# Side-chain changes in a minibinder against a phosphoribosylglycinamide formyltransferase

A tryptophan carried on a loop is the most distinctive residue of this site, which also presents histidines, a tyrosine and several lysines on neighbouring strands and loops. The target was a phosphoribosylglycinamide formyltransferase from an unclassified member of the Elusimicrobiota, possibly a single domain of it. All structures and binding effects described here were computed, and none was measured.

Target sequence: MAAMSGEDKTLKRVREICLKIPDMTETSSWGHANWRVGKKLFAAFDEFKGRKTLSFFTGVAGQDDLLADRRFALSPYTDHHGWLCLQLDRDTDWTEVRALIVRSHALVTAAAAPKGGATA

Starting binder, a helical protein of 63 residues: SNLFEEELKDIPEEEFEEGVKKVEELVEGEDDEEEIEDTIAETLLAFRMAKRYAKRIKKIIKQ

Predicted structure:
């Protein structure tokens, strides 16, 4: 069934970006695609009442600069700080989206690395 | 206003139970509380579950 295929272009563009990220695994929850490195999420695509959003990690230190731009919002799905979402539409800057996803992956990967290097 | 905040509805119990099972699979053998909480938060994002479900999931996973 190919219903709603006209708007699937947005998901396809996000997926194409994520497919180029090393060690990526795509998972799905009730038709909502998300992308992981190992067990850790770095991006999620969501569609609610026709509105399409990308959720991504910025860390707490990175979120304030983006939140000054009204296109971004805190994720409505988690209390875990550092997650933002961006509504995707026909005017979306896909160079920006790629940078957001790549950075999210880098931050999530760094946070998952062993932290035992700093001692006294 | 923010995206979706006013539109976050309760999810069906069946969908909640699927989310709980996914958390259980992802944290199998994990004893680190911080890692479990991170997994819960990520599962809320992945399953479009409202933030209020985090405490409920944590209670179930904690046993």
């Amino acid at each position: 069934m190919a219903a709603m295929s006209g708007e699937d272009k947005t998901l396809k563009r996000v997926r194409e970006i994520c497919l180029k990220i090393p060690d990526m695994t795509e998972t799905s929850s009730w038709g909502h695609a998300n992308w992981r490195v190992g067990k850790k999420l770095f991006a999620a695509f969501d569609e609610f009442k026709g509105r399409k959003t990308l959720s991504f990690f910025t860390g707490v230190a990175g979120q304030d600069d983006l939140l000054a731009d009204r296109r971004f919002a805190l994720s409505p799905y988690t209390d875990h700080h550092g997650w933002l979402c961006l509504q995707l539409d026909r005017d979306t800057d896909w160079t920006e989206v790629r940078a957001l996803i790549v950075r999210s992956h880098a931050l999530v990967t760094a946070a998952a690395a062993p932290k035992g290097g700093a001692t006294a | 206003s923010n995206l979706f905040e006013e539109e976050l509805k309760d999810i069906p119990e069946e969908e909640f139970e699927e989310g709980v099972k996914k958390v259980e699979e992802l944290v199998e053998g994990e004893d680190d509380e911080e890692e479990i909480e991170d997994t819960i938060a990520e599962t809320l994002l992945a399953f479009r579950m409202a933030k209020r479900y985090a405490k409920r999931i944590k209670k179930i996973i904690k046993q």

Each step changed the binder and was compared with the reference, the best design up to that point.

## 1. F47K

Binder F47, in helix 3, lay against target S29 and W30. With lysine there, the design was predicted to bind worse and could not be placed reliably on the target. A flexible, charged chain was probably a poor substitute for an aromatic ring beside the tryptophan.

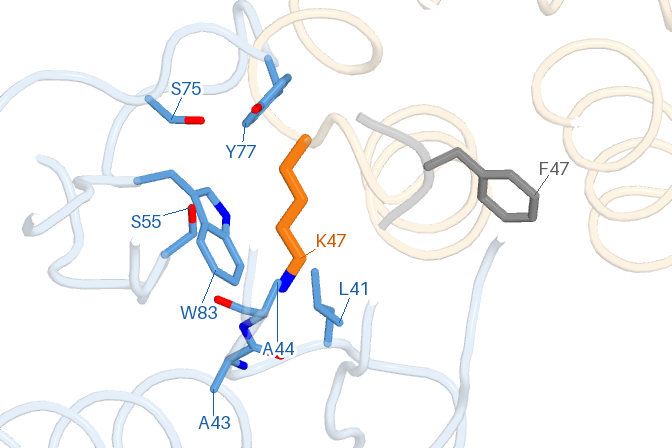
F47K with target residues including L41, Y77 and W83; in the close-ups, the old side chain is gray, the new one orange and the target's residues blue. Dashes in these pictures mark polar contacts in a single prediction; the text goes by what most predictions agree on, which may be fewer bonds.

## 2. E18W

In helix 2, E18 grazed target W30. Predicted affinity decreased with tryptophan, and the binding position became uncertain. There may have been too little room for another large ring beside W30.

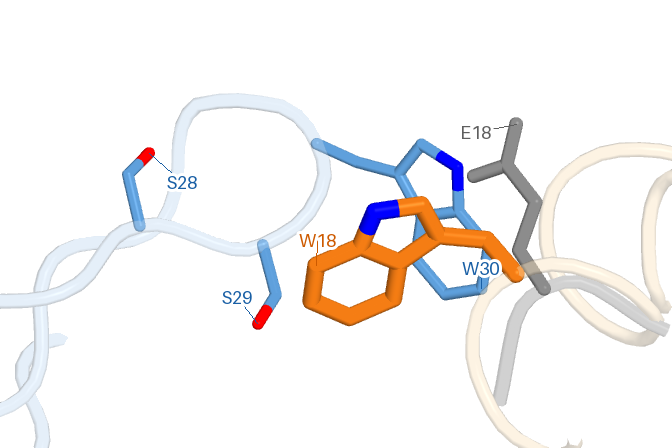
E18W with target S28, S29 and W30.

## 3. T43I

T43, in helix 3, had no lasting contact with the target. The isoleucine variant was predicted to bind worse and had no dependable placement. The contacts did not explain this result.

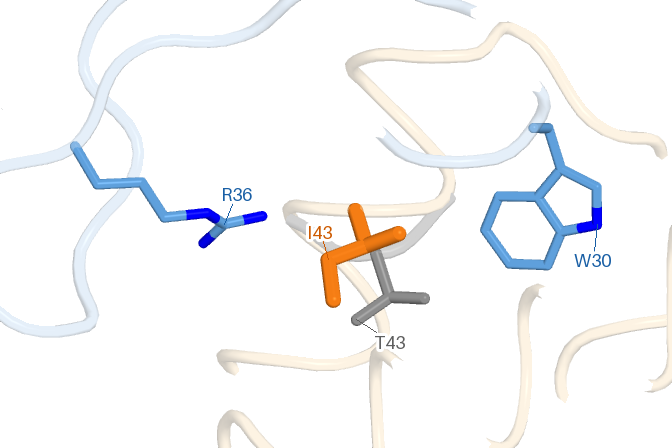
T43I with target W30 and R36.

## 4. E6D

E6, in helix 1, made no consistent target contact. Shortening it to aspartate increased predicted affinity, and the variant became the reference.

D6 also lacked a steady contact, so the effect was probably indirect. Elsewhere, binder E14 met target W30, and A46 formed a backbone hydrogen bond with target N34. Binder D38 switched its hydrogen bond from target H80 to H81, while A41 lost contact with H80.

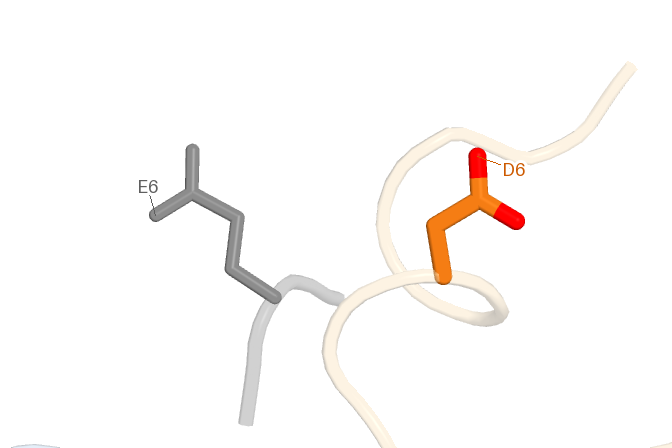
E6D, with no target residue near enough to be drawn.

## 5. E15K

E15, in helix 2, rested against target W30. The lysine variant was predicted to bind better and was carried forward with E6D. K15 kept the contact, and its long aliphatic stem and positive tip may have suited the electron-rich indole better than a carboxylate did.

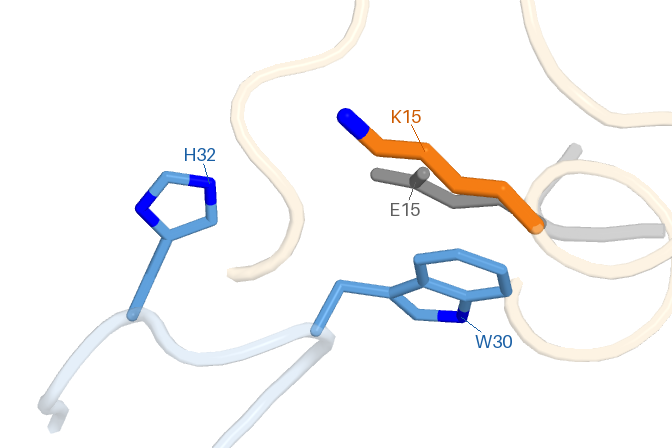
E15K with target W30 and H32.

## 6. E35W

E35, in helix 3, formed a salt bridge with target K40. Tryptophan brought a large decrease in predicted affinity, leaving no well-defined complex. The likely cost was the loss of the charge pair, perhaps compounded by added bulk.

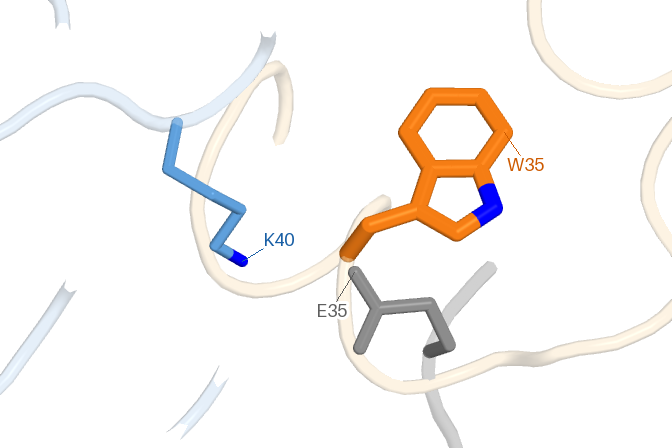
E35W with target K40.

## 7. M49N

M49, in the loop after helix 3, made only glancing contact with target Y77. With asparagine, the design was predicted to bind far worse, and its placement was unresolved. So slight a contact hardly explained the loss, although methionine may have supported the binder's own loop.

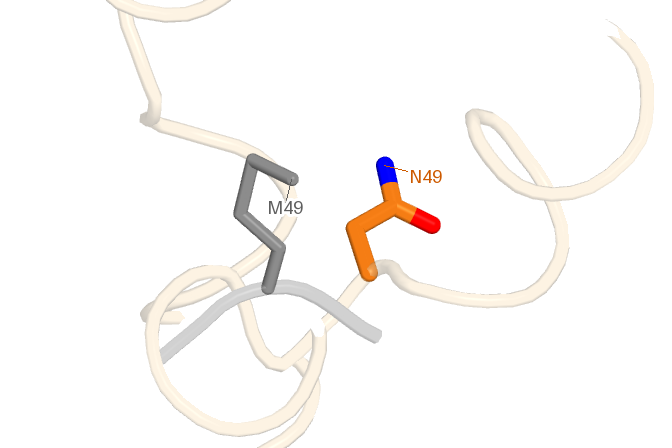
M49N, with no target residue near enough to be drawn.

## 8. E37F

E37, in helix 3, had no persistent partner on the target. Predicted affinity fell sharply with phenylalanine, and no trustworthy binding mode emerged. The contacts offered no clear cause.

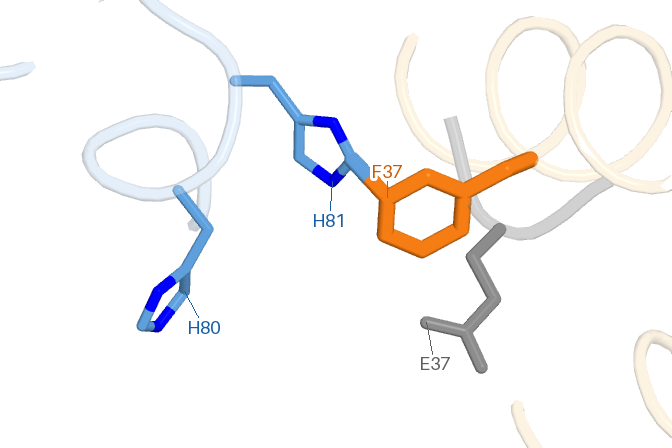
E37F with target H80 and H81.

## 9. K15L and F47Q

K15 in helix 2 and F47 in helix 3 both lay against target W30, and F47 also met S29. The double variant was predicted to bind much worse and could not be positioned with confidence. Losing the F47 ring plausibly contributed, as in step 1, but the effects of the changes could not be separated.

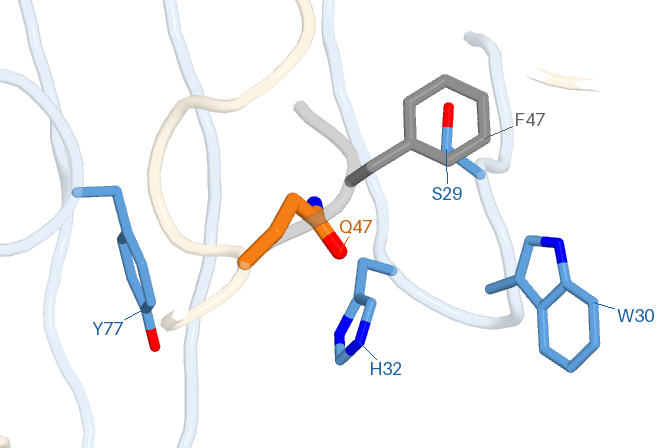
F47Q with target S29, W30, H32 and Y77.

## 10. D38H

In the reference, D38 of helix 3 brushed target H80 and had gained a hydrogen bond to H81 in step 4. Histidine decreased predicted affinity greatly and left the placement in doubt. A small hydrogen-bond acceptor probably suited these target histidines better than another imidazole.

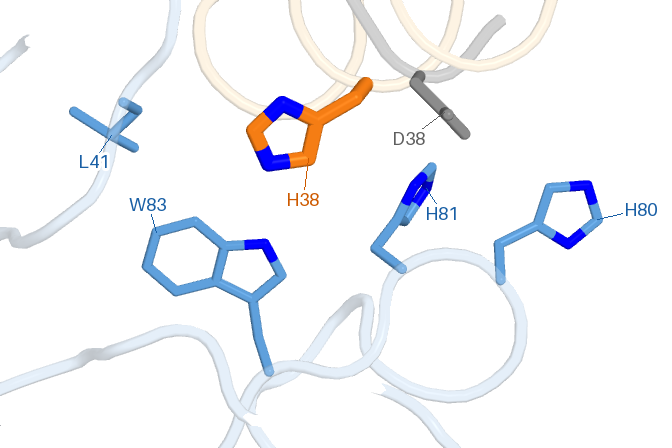
D38H with target L41, H80, H81 and W83.

## 11. E25R

E25, in helix 2, lightly touched target K39. The arginine variant was predicted to bind far worse, with no settled position on the target. Reversing the charge may have turned attraction to this lysine-bearing edge into repulsion.

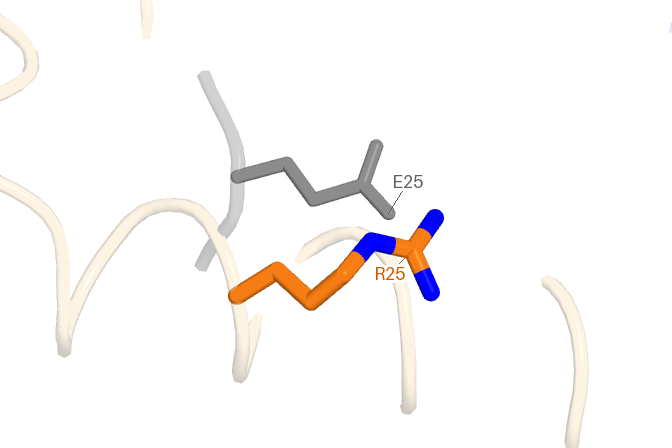
E25R, with no target residue near enough to be drawn.

## 12. R48V

R48, in the loop after helix 3, lay against target H32 and Y77 and formed a salt bridge with D46. It also hydrogen-bonded to target N34 and the backbone of A33 and F45. A large decrease in predicted affinity followed the change to valine, and no reliable complex was obtained. Short and nonpolar, valine presumably could neither reach these partners nor replace the polar bonds.

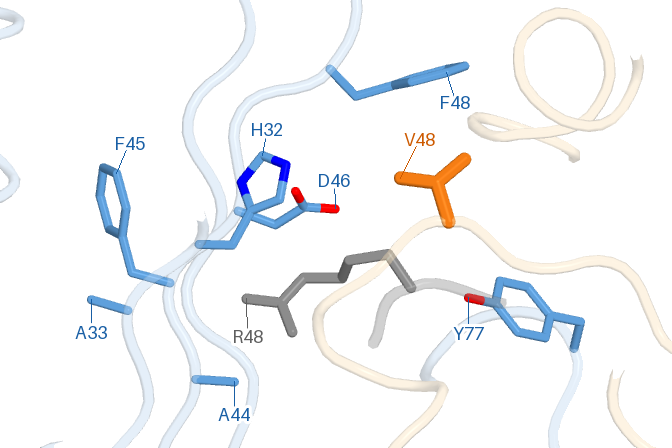
R48V with target residues including H32, A33, F45, D46 and Y77.

## 13. E42K

E42, in helix 3, paired its charge with target K40 and rested on L41. With lysine, the design was predicted to bind much worse, and its orientation was uncertain. The change probably replaced a salt bridge with repulsion, consistent with the preference for an acid near K40 suggested by step 6.

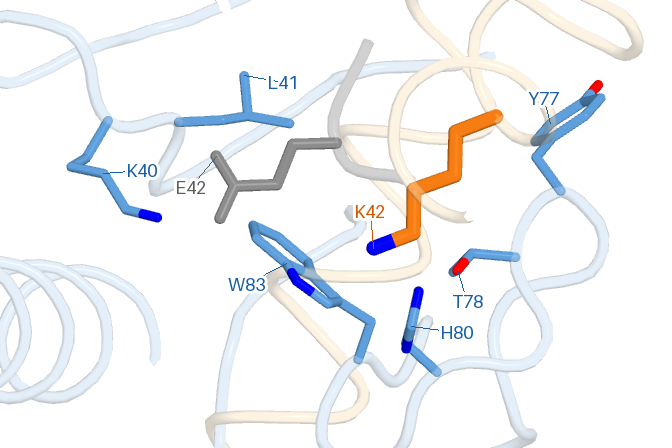
E42K with target residues including K40, L41 and W83.

## 14. E18Y

In this reference, E18 of helix 2 hydrogen-bonded to target W30. Tyrosine lowered predicted affinity steeply and gave no convincing placement. Together with step 2, this suggested that a slender, flexible side chain fitted here better than an aromatic ring.

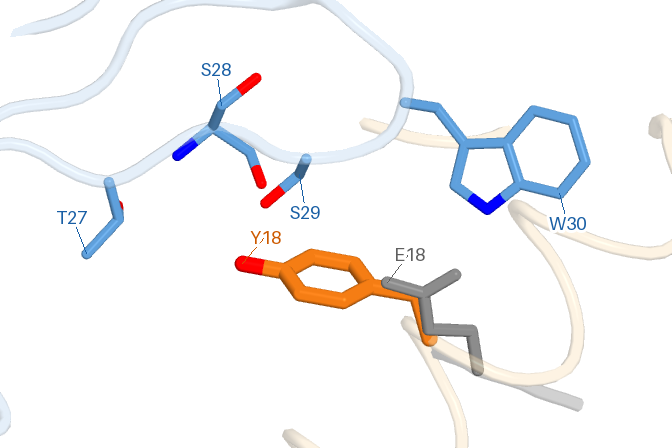
E18Y with target T27, S28, S29 and W30.

## 15. E7D and A50P

Neither E7 in helix 1 nor A50 in the loop after helix 3 held a steady target contact in the reference. Predicted affinity increased, and both changes were carried forward.

D7 grazed target P76, and P50 grazed Y77. Binder D38 regained its hydrogen bond to target H80, and E42 gained one to the backbone of target L41. Binder E18 lost its hydrogen bond to target W30, and L45 lost contact with target L41 and Y77. Proline may have stiffened the loop carrying R48, but neither change was tested alone.

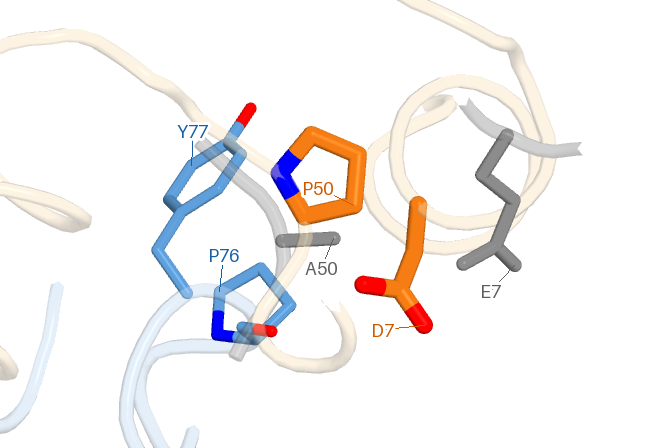
E7D and A50P with target P76 and Y77.

## 16. D7S and L45E

D7, in helix 1, lightly touched target P76, while L45, in helix 3, sat against target S55 and W83. The pair was predicted to bind far worse, and the binder shifted on the target.

S7 brushed target F48. E45 contacted target T78, H81 and W83, with backbone hydrogen bonds involving S75, H80, H81 and W83. Binder E18 left target W30, and the hydrogen bonds from L26 to target K39 and from E42 to target L41 disappeared. A charge in place of leucine may have pulled the interface out of register, although a contribution from D7S could not be excluded.

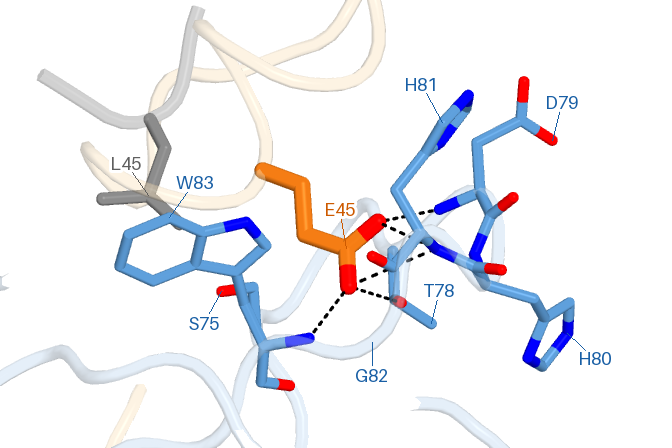
L45E with target residues including S75, T78, H80, H81 and W83.

## 17. A46L

A46, in helix 3, lay against target N34. Enlarging it to leucine caused a large decrease in predicted affinity.

L46 reached target S29 and L41 as well as N34. Binder D38 and A41 moved from target H80 to H81, and E42 met target W83 but lost its hydrogen bond to L41. The extra bulk may have displaced helix 3 despite adding contacts.

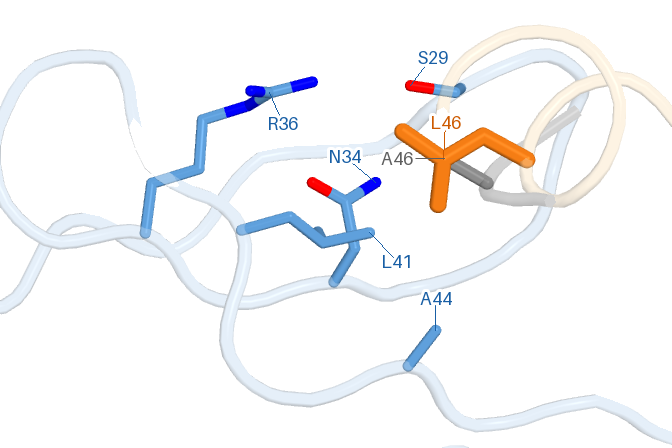
A46L with target S29, N34, R36, L41 and A44.

## What the target wants from a binder

The best design came from step 15 and carried E6D, E7D, E15K and A50P. It was predicted to bind far better than the starting binder, with a confidently modelled interface.

Final sequence: SNLFEDDLKDIPEEKFEEGVKKVEELVEGEDDEEEIEDTIAETLLAFRMPKRYAKRIKKIIKQ

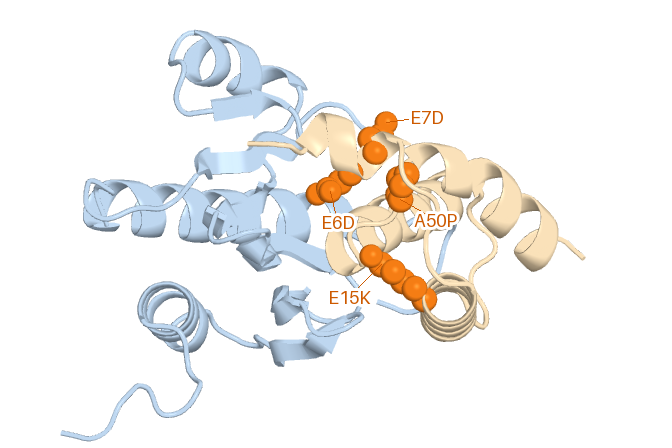
The final complex, with the target in pale blue, the binder in pale orange and side chains that differ from the start as orange spheres.

The predictions favored a binder that surrounded target W30 with an aromatic ring at F47 and long, flexible side chains at E14, K15 and E18. They favored acids at binder E35 and E42 opposite target K40, and a small acid at D38 beside target H80. Binder R48 supplied the reach and polar bonding suited to the patch around target H32, D46 and Y77. A small side chain was preferred at binder A46, against target N34. Leucine at binder position 45 appeared to suit target W83, although it was changed only as part of a pair.

The predictions disfavored positive charge at binder positions 25 and 42, near target K39 and K40, aromatic rings at 18, 35, 37 and 38, and loss of the ring at 47. Binder T43 and M49 were also better left unchanged despite having little or no target contact. The improvements came from modest changes around the main contacts that left these central side chains in place.